# Editing a minibinder against a Neisseriaceae GIY-YIG nuclease family protein

Target, a GIY-YIG nuclease family protein from Neisseriaceae: MYTANPDTAPGLLSACATPRLPENNLLPWPQPSGEWVVYLLRCRNGSLYCGISNQPLRRWQAHCQGKGARYTRMHPPVEMRLVACGLTAAAAARCENRLKQWPAARKQILWGLLPLFQAA

Starting minibinder: QELLKEIERIVKEMMKSKSFVRIAKTKKEKSGSKKIMRLYNELIQRFMDLLEKMPDEEFAEFKRLLKEYLEAEEQQ

A model of the two together, with the target as the first chain:
């Protein structure tokens, strides 16, 4: 479970510090081979934003800088978790569309379980 | 009650997959990592199917059962 939590990090006073991703993530980061991930962002207002990328670290940085999406510009992100990885672009898009249709409460349940996939 | 059984089955499969990832890291096995990744994707898809199909009436009970299950796992 990783957050943009600045309790003990040198970036404590930075509004846009590089967030720490799970160090023992069970899902491997996508290789530069063009494989896609589906991710969820937890935003400052507590909501979840779903997106896809084949460069999730770059995508995360863009979201943190207000360059990722209108929604995350209005509600800055505080944490990213991976839902799935190693997907084709089409498979990732289908998964994203499914998640975007979900009521927020159900996305919150999925969010809470993702550390089980990503901690090890 | 069938819902609880499905949750238990999915979480057990996730825990098994965590063991596979740890083994693959120690053996430096690339092809094993792809197999483990596919297993995780399948497990997540099954869990998403469960959450999508669940009637709203059952969702509050599901949340309570899931919390109870996760707390029991933390005590392992």

All structures here are computed models, and every binding outcome is a prediction drawn from them rather than a measurement.

## L to E at position 51, D to E at position 56, F to Y at position 59

Against the target, this variant is a large predicted regression from the running best, the starting design. It has no reliable pose. Before the edits, binder L51 lies against target W102 and I109, binder D56 forms a salt bridge with target R106, and binder F59 touches target A105, R106 and I109. Adding charge and a hydroxyl to this largely nonpolar contact may be costly, but the edits cannot be judged separately.

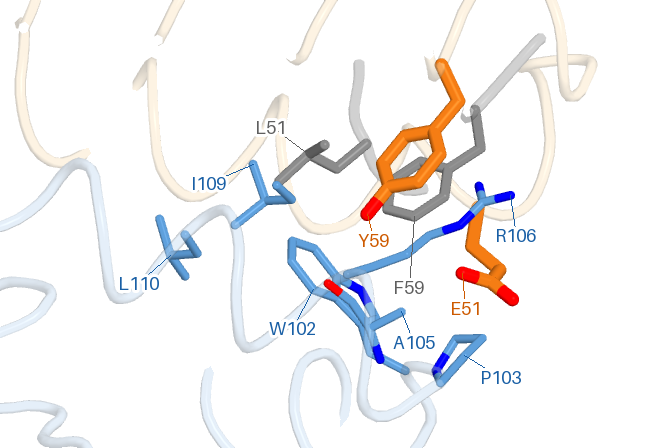
L to E at position 51 and F to Y at position 59, laid onto the earlier pose near target W102, R106 and I109, with old side chains gray, new ones orange and target residues blue. Each close-up shows one of several predicted models, with close polar atoms joined by dashes; only those that persist from model to model count as bonds in the text.

## E to D at position 52

In our computational screen, this edit is predicted to weaken binding. On the binder's second helix, D52 keeps the salt bridge to target R98 and the hydrogen bond to target W102, but stops packing against W102. Binder M14 and I44 also lose target F117, while M14 gains target L113. The extra methylene of glutamate probably supplies useful packing.

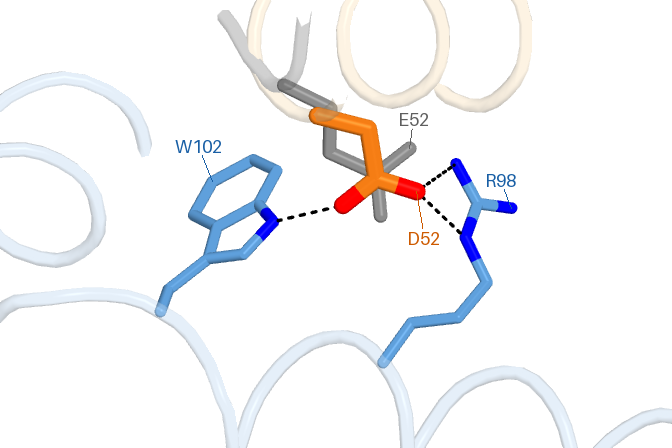
E to D at position 52, with target R98 and W102.

## V to A at position 11, S to A at position 33, L to I at position 70

This variant is annotated as affinity-enhancing in the prediction and becomes the running best. The pose shifts. Binder A11 and A33 graze target L113 and P30, respectively, where their predecessors had no steady contact, and binder position 70 gives up target L116. Such light contacts do not explain the gain, and no single edit can take the credit.

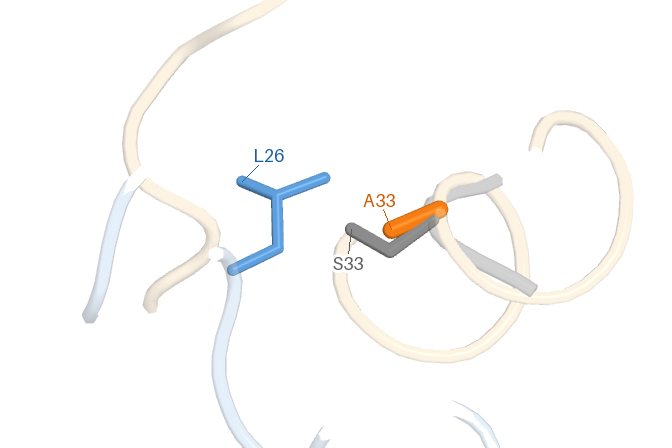
S to A at position 33 near target L26, with the old binder laid onto the new pose.

## F to L at position 47

The edit is a predicted regression from the running best. Binder L47, on the second helix, keeps target L110 and L113 and adds F117 in a shifted pose. More contacts need not mean a better fit: the larger, flat phenylalanine ring may suit these target leucines better.

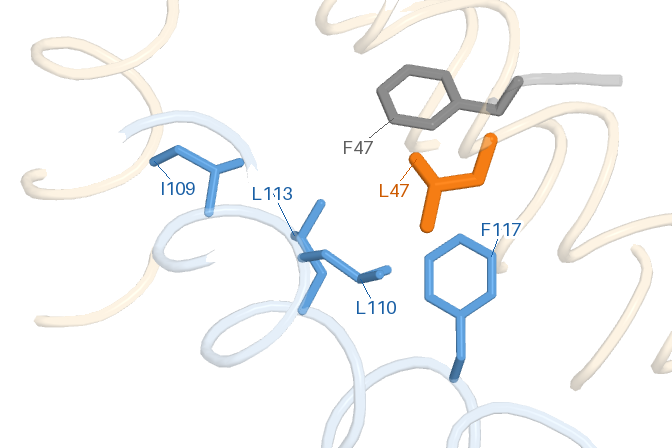
F to L at position 47, with target I109, L110, L113 and F117.

## R to D at position 38, F to L at position 47, L to K at position 51

These edits together are predicted to weaken binding greatly. No dependable pose emerges. Binder R38 had no steady contact, and the edit at 47 is already unfavorable alone. Lysine at binder position 51 would bring a positive charge beside target W102 and R106, plausibly adding to the penalty.

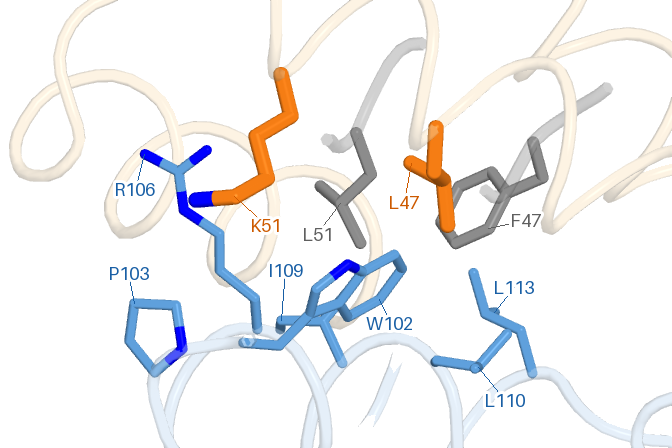
F to L at position 47 and L to K at position 51, laid onto the earlier pose near target W102, R106, L110 and L113.

## P to D at position 55

This variant is annotated as lowering predicted affinity. Both residues only brush target R106, so the new acid gains no salt bridge, and the pose shifts. Proline may help shape the loop between the binder's second and third helices, where M54 and D56 both engage target R106.

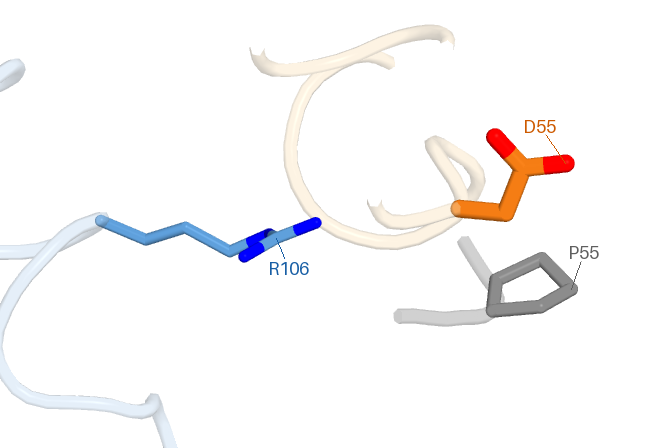
P to D at position 55, with target R106.

## L to F at position 51, E to D at position 52, F to Y at position 59

The modeled result is a large regression from the running best. Binder F51 keeps target W102 and R106 and adds I109, but binder D52 again stops packing on W102. Binder Y59 retains only target I109, losing A105 and R106, and binder L66 loses I109. The larger side chains may unsettle this patch, although only the edit at 52 has been tested alone.

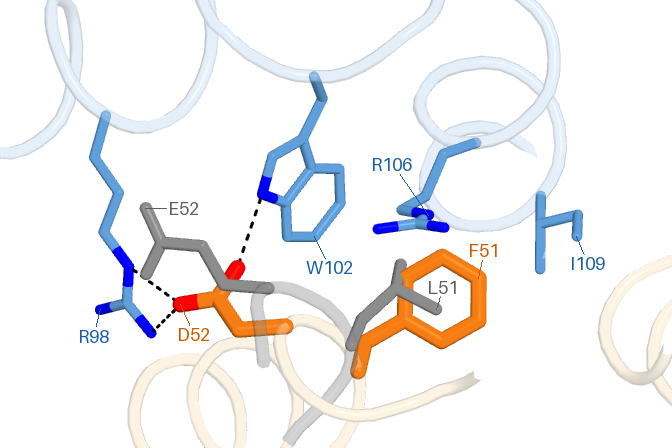
L to F at position 51 and E to D at position 52, with target R98, W102, R106 and I109.

## I to D at position 23

Our computation predicts weaker binding for this edit. Binder I23, in the loop after the first helix, barely reaches target Q118, and D23 has no steady partner. The pose shifts and binder E52 loses its hydrogen bond to target W102, so the cost may be indirect.

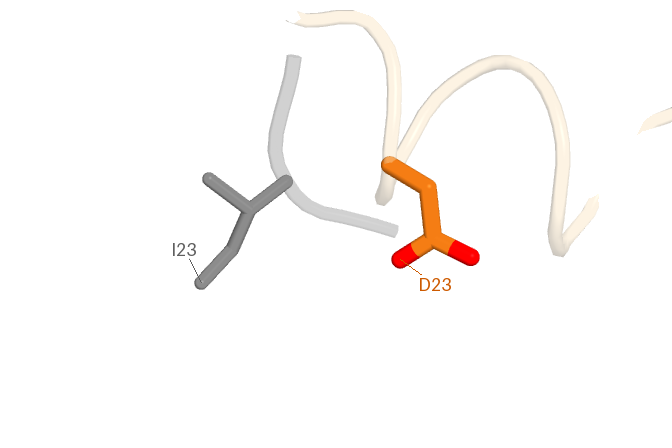
I to D at position 23, with the old binder laid onto the new pose and no target residue close enough to draw.

## K to R at position 18, I to K at position 23, R to F at position 38

The prediction marks this variant as affinity-lowering. In a shifted pose, binder R18 packs against target L26, Q118, A119 and A120 and hydrogen-bonds to the target backbone, where K18 had no steady contact. Binder K23 loses the light touch on target Q118, and binder F38 grazes target G86. The mostly added contacts do not explain the decline.

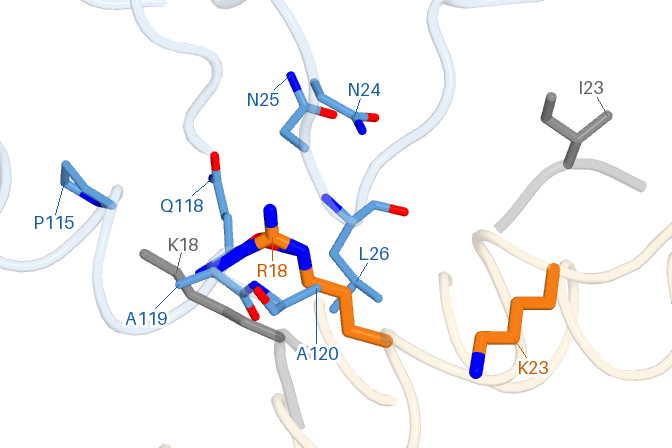
K to R at position 18 and I to K at position 23, with the old binder laid onto the new pose near target L26, Q118, A119 and A120.

## S to D at position 19, K to R at position 34, F to Y at position 47

Relative to the running best, this variant is a large predicted regression. Binder position 19 has no steady contact either way, and binder R34 trades packing on target P30 for a salt bridge with target E35. As the pose shifts, binder Y47 keeps target L113 but loses L110, and binder E52 loses its hydrogen bond to target W102. A hydroxyl may fit poorly among the target leucines, though that edit is not isolated.

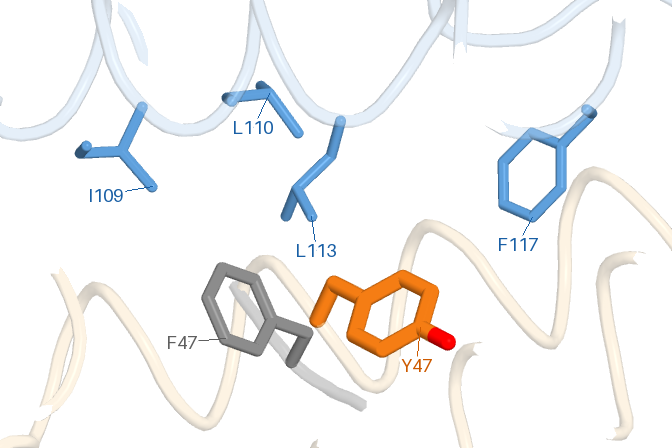
F to Y at position 47, with target I109, L110, L113 and F117.

## F to L at position 20

In the screen, this edit is predicted to leave binding about the same. Neither side chain at this binder loop position steadily touches the target, which may explain the tolerance despite a shifted pose. The running best keeps F20.

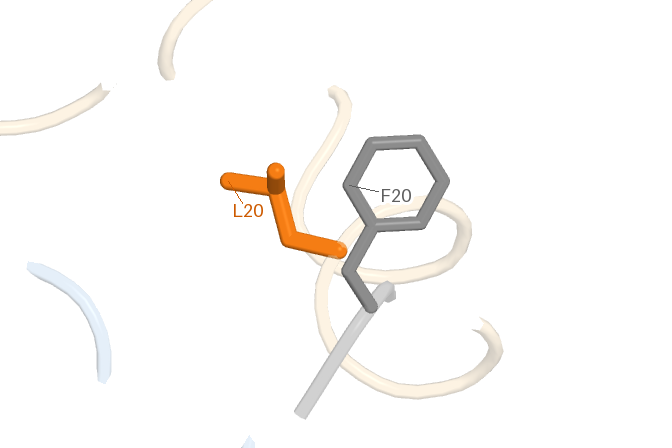
F to L at position 20, with the old binder laid onto the new pose and no target residue close enough to draw.

## M to I at position 15

This variant is annotated as enhancing predicted affinity and becomes the running best. On the binder's first helix, both residues pack against target L113, and the pose shifts. The contact alone does not explain the gain, but branched isoleucine is less flexible than methionine and may seat more firmly against the leucine.

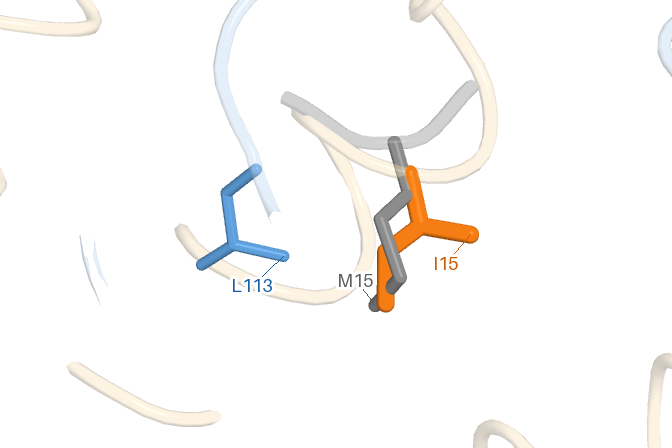
M to I at position 15 beside target L113, with the old binder laid onto the new pose.

## L to N at position 51

The edit is a modeled regression from the running best. Binder N51 still touches target W102 and R106, and its backbone keeps the hydrogen bond to R106. In the shifted pose, binder Y40 gains hydrogen bonds but loses target P115, and binder I15 loses target L113. A polar amide probably suits the tryptophan ring less well than leucine does.

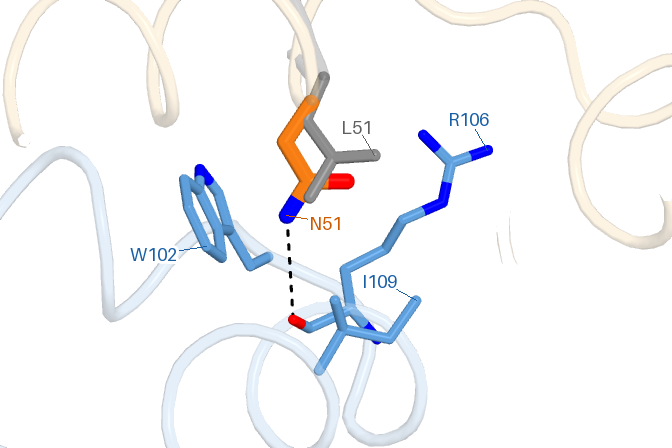
L to N at position 51, with target W102, R106 and I109.

## K to V at position 16

Our screen predicts that this edit weakens binding. Neither residue has a steady target contact, yet the pose shifts and binder M48 stops packing on target R98. Valine favors helices less than lysine does, so it may disturb the binder's first helix.

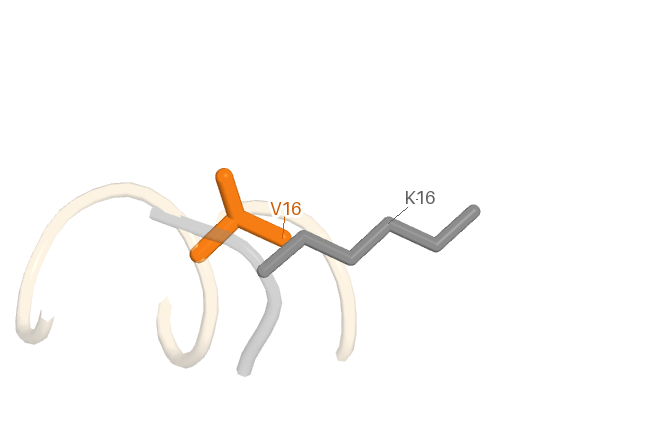
K to V at position 16, with the old binder laid onto the new pose and no target residue close enough to draw.

## I to V at position 10

This variant is annotated as roughly affinity-preserving in the model, and the running best keeps I10. In a shifted pose, binder V10 gains target T18 and binder S17 gains target L21. These contacts near the target's N-terminus appear to add little overall.

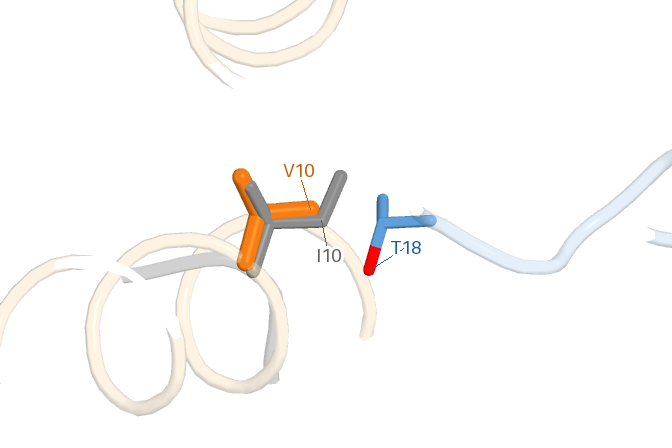
I to V at position 10 beside target T18, with the old binder laid onto the new pose.

## R to E at position 9, K to S at position 18, F to Y at position 47

The prediction is a large regression from the running best. Binder position 9 has no steady contact before or after. In the current running best, binder K18 packs on target L114 and hydrogen-bonds to the backbone of target G112, despite the like charge of target R81 nearby. Binder S18 only grazes target L26 and L27. Binder Y47 again loses target L110, and binder I15 loses target L113. The tyrosine is a recurring suspect, but the cost may be shared.

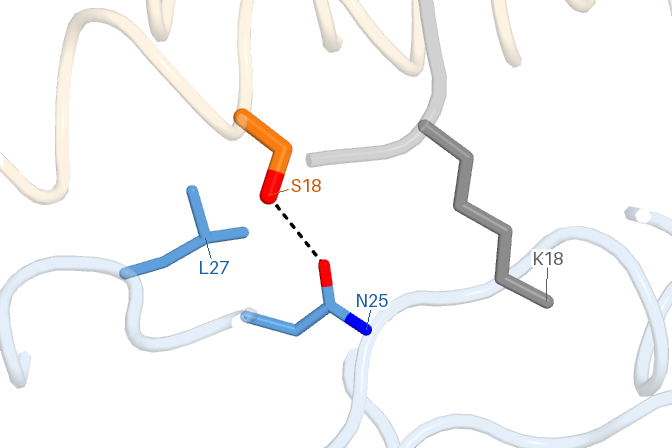
K to S at position 18 near target N25 and L27, with the old binder laid onto the new pose.

## N to Q at position 41, M to E at position 48, L to D at position 51

These edits are computed to weaken binding greatly. The model finds no reliable pose. In the running best, binder N41 hydrogen-bonds to the backbone of target C85, binder M48 nestles among target R98, L99, W102 and L110, and binder L51 adjoins it. Burying two acids there is probably costly even with arginines nearby, and the longer glutamine may misplace the hydrogen bond.

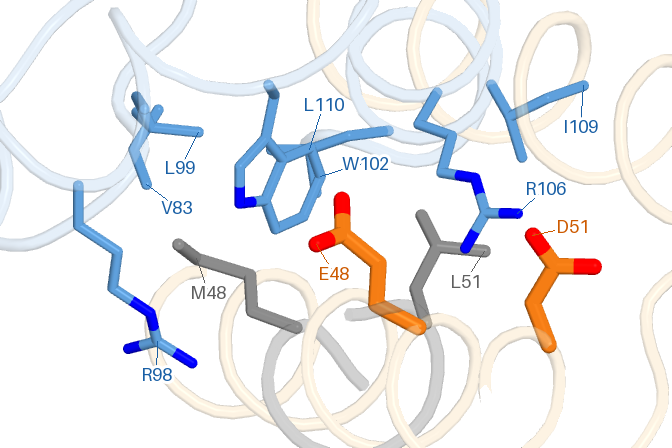
M to E at position 48 and L to D at position 51, laid onto the earlier pose near target R98, L99, W102, R106 and L110.

## I to V at position 36

This variant is annotated as approximately preserving predicted affinity and is not carried forward. Binder V36, on the second helix, gains target L27. As the pose shifts, binder E13 forms a salt bridge with target R20, while binder E52 loses its hydrogen bond to target W102. These changes may offset one another.

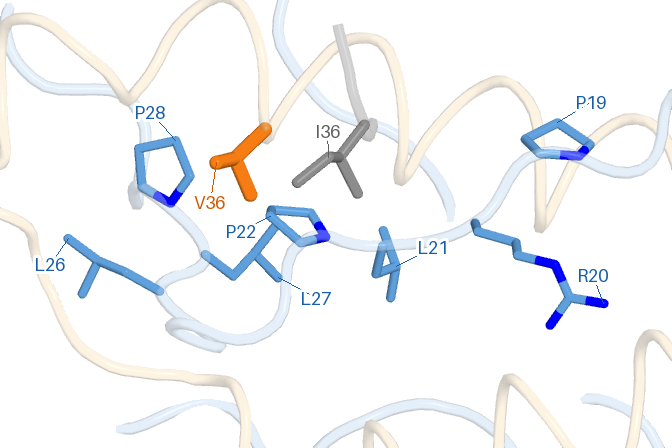
I to V at position 36, with target R20, L21, L26 and L27.

## The resulting design

The best design overall carries V to A at position 11, M to I at position 15, S to A at position 33 and L to I at position 70. It is predicted to bind far better than the start, with a confidently modeled interface.

Final sequence: QELLKEIERIAKEMIKSKSFVRIAKTKKEKSGAKKIMRLYNELIQRFMDLLEKMPDEEFAEFKRLLKEYIEAEEQQ

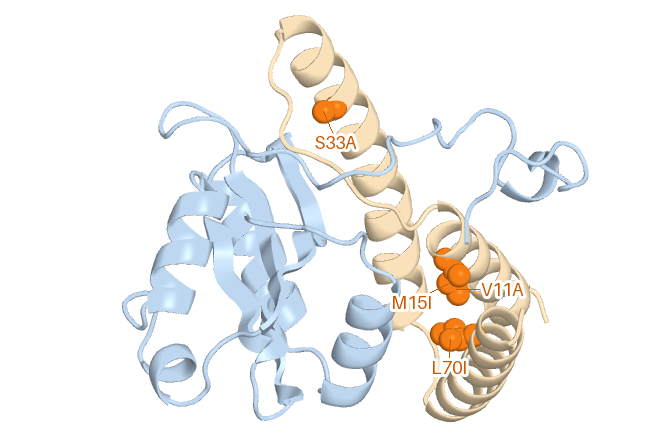
The whole final complex, with the target pale blue, the binder pale orange and side chains that differ from the start as orange spheres.

## What this target wants from a binder

The predictions favor a nonpolar face on the binder's second helix, with F47, M48 and L51 covering target L99, W102, L110 and L113. Phenylalanine beats leucine at 47, and leucine beats asparagine at 51. Binder F59 extends this face onto target I109, and isoleucine is preferred to methionine at binder position 15, against target L113.

Polar contacts border that face. Binder D49 and E52 pair with target R98, binder D56 pairs with target R106, and binder N41 hydrogen-bonds to the backbone of target C85. Of these, only position 52 is tested alone, and it favors the longer glutamate.

The predictions argue against charge at binder positions 48 and 51 and tyrosine at 47 and 59, although that evidence comes from combined edits. They also favor keeping binder K16, I23 and P55, where edits are costly despite little direct contact. Added contacts at the edge of the interface do not reliably improve predicted binding.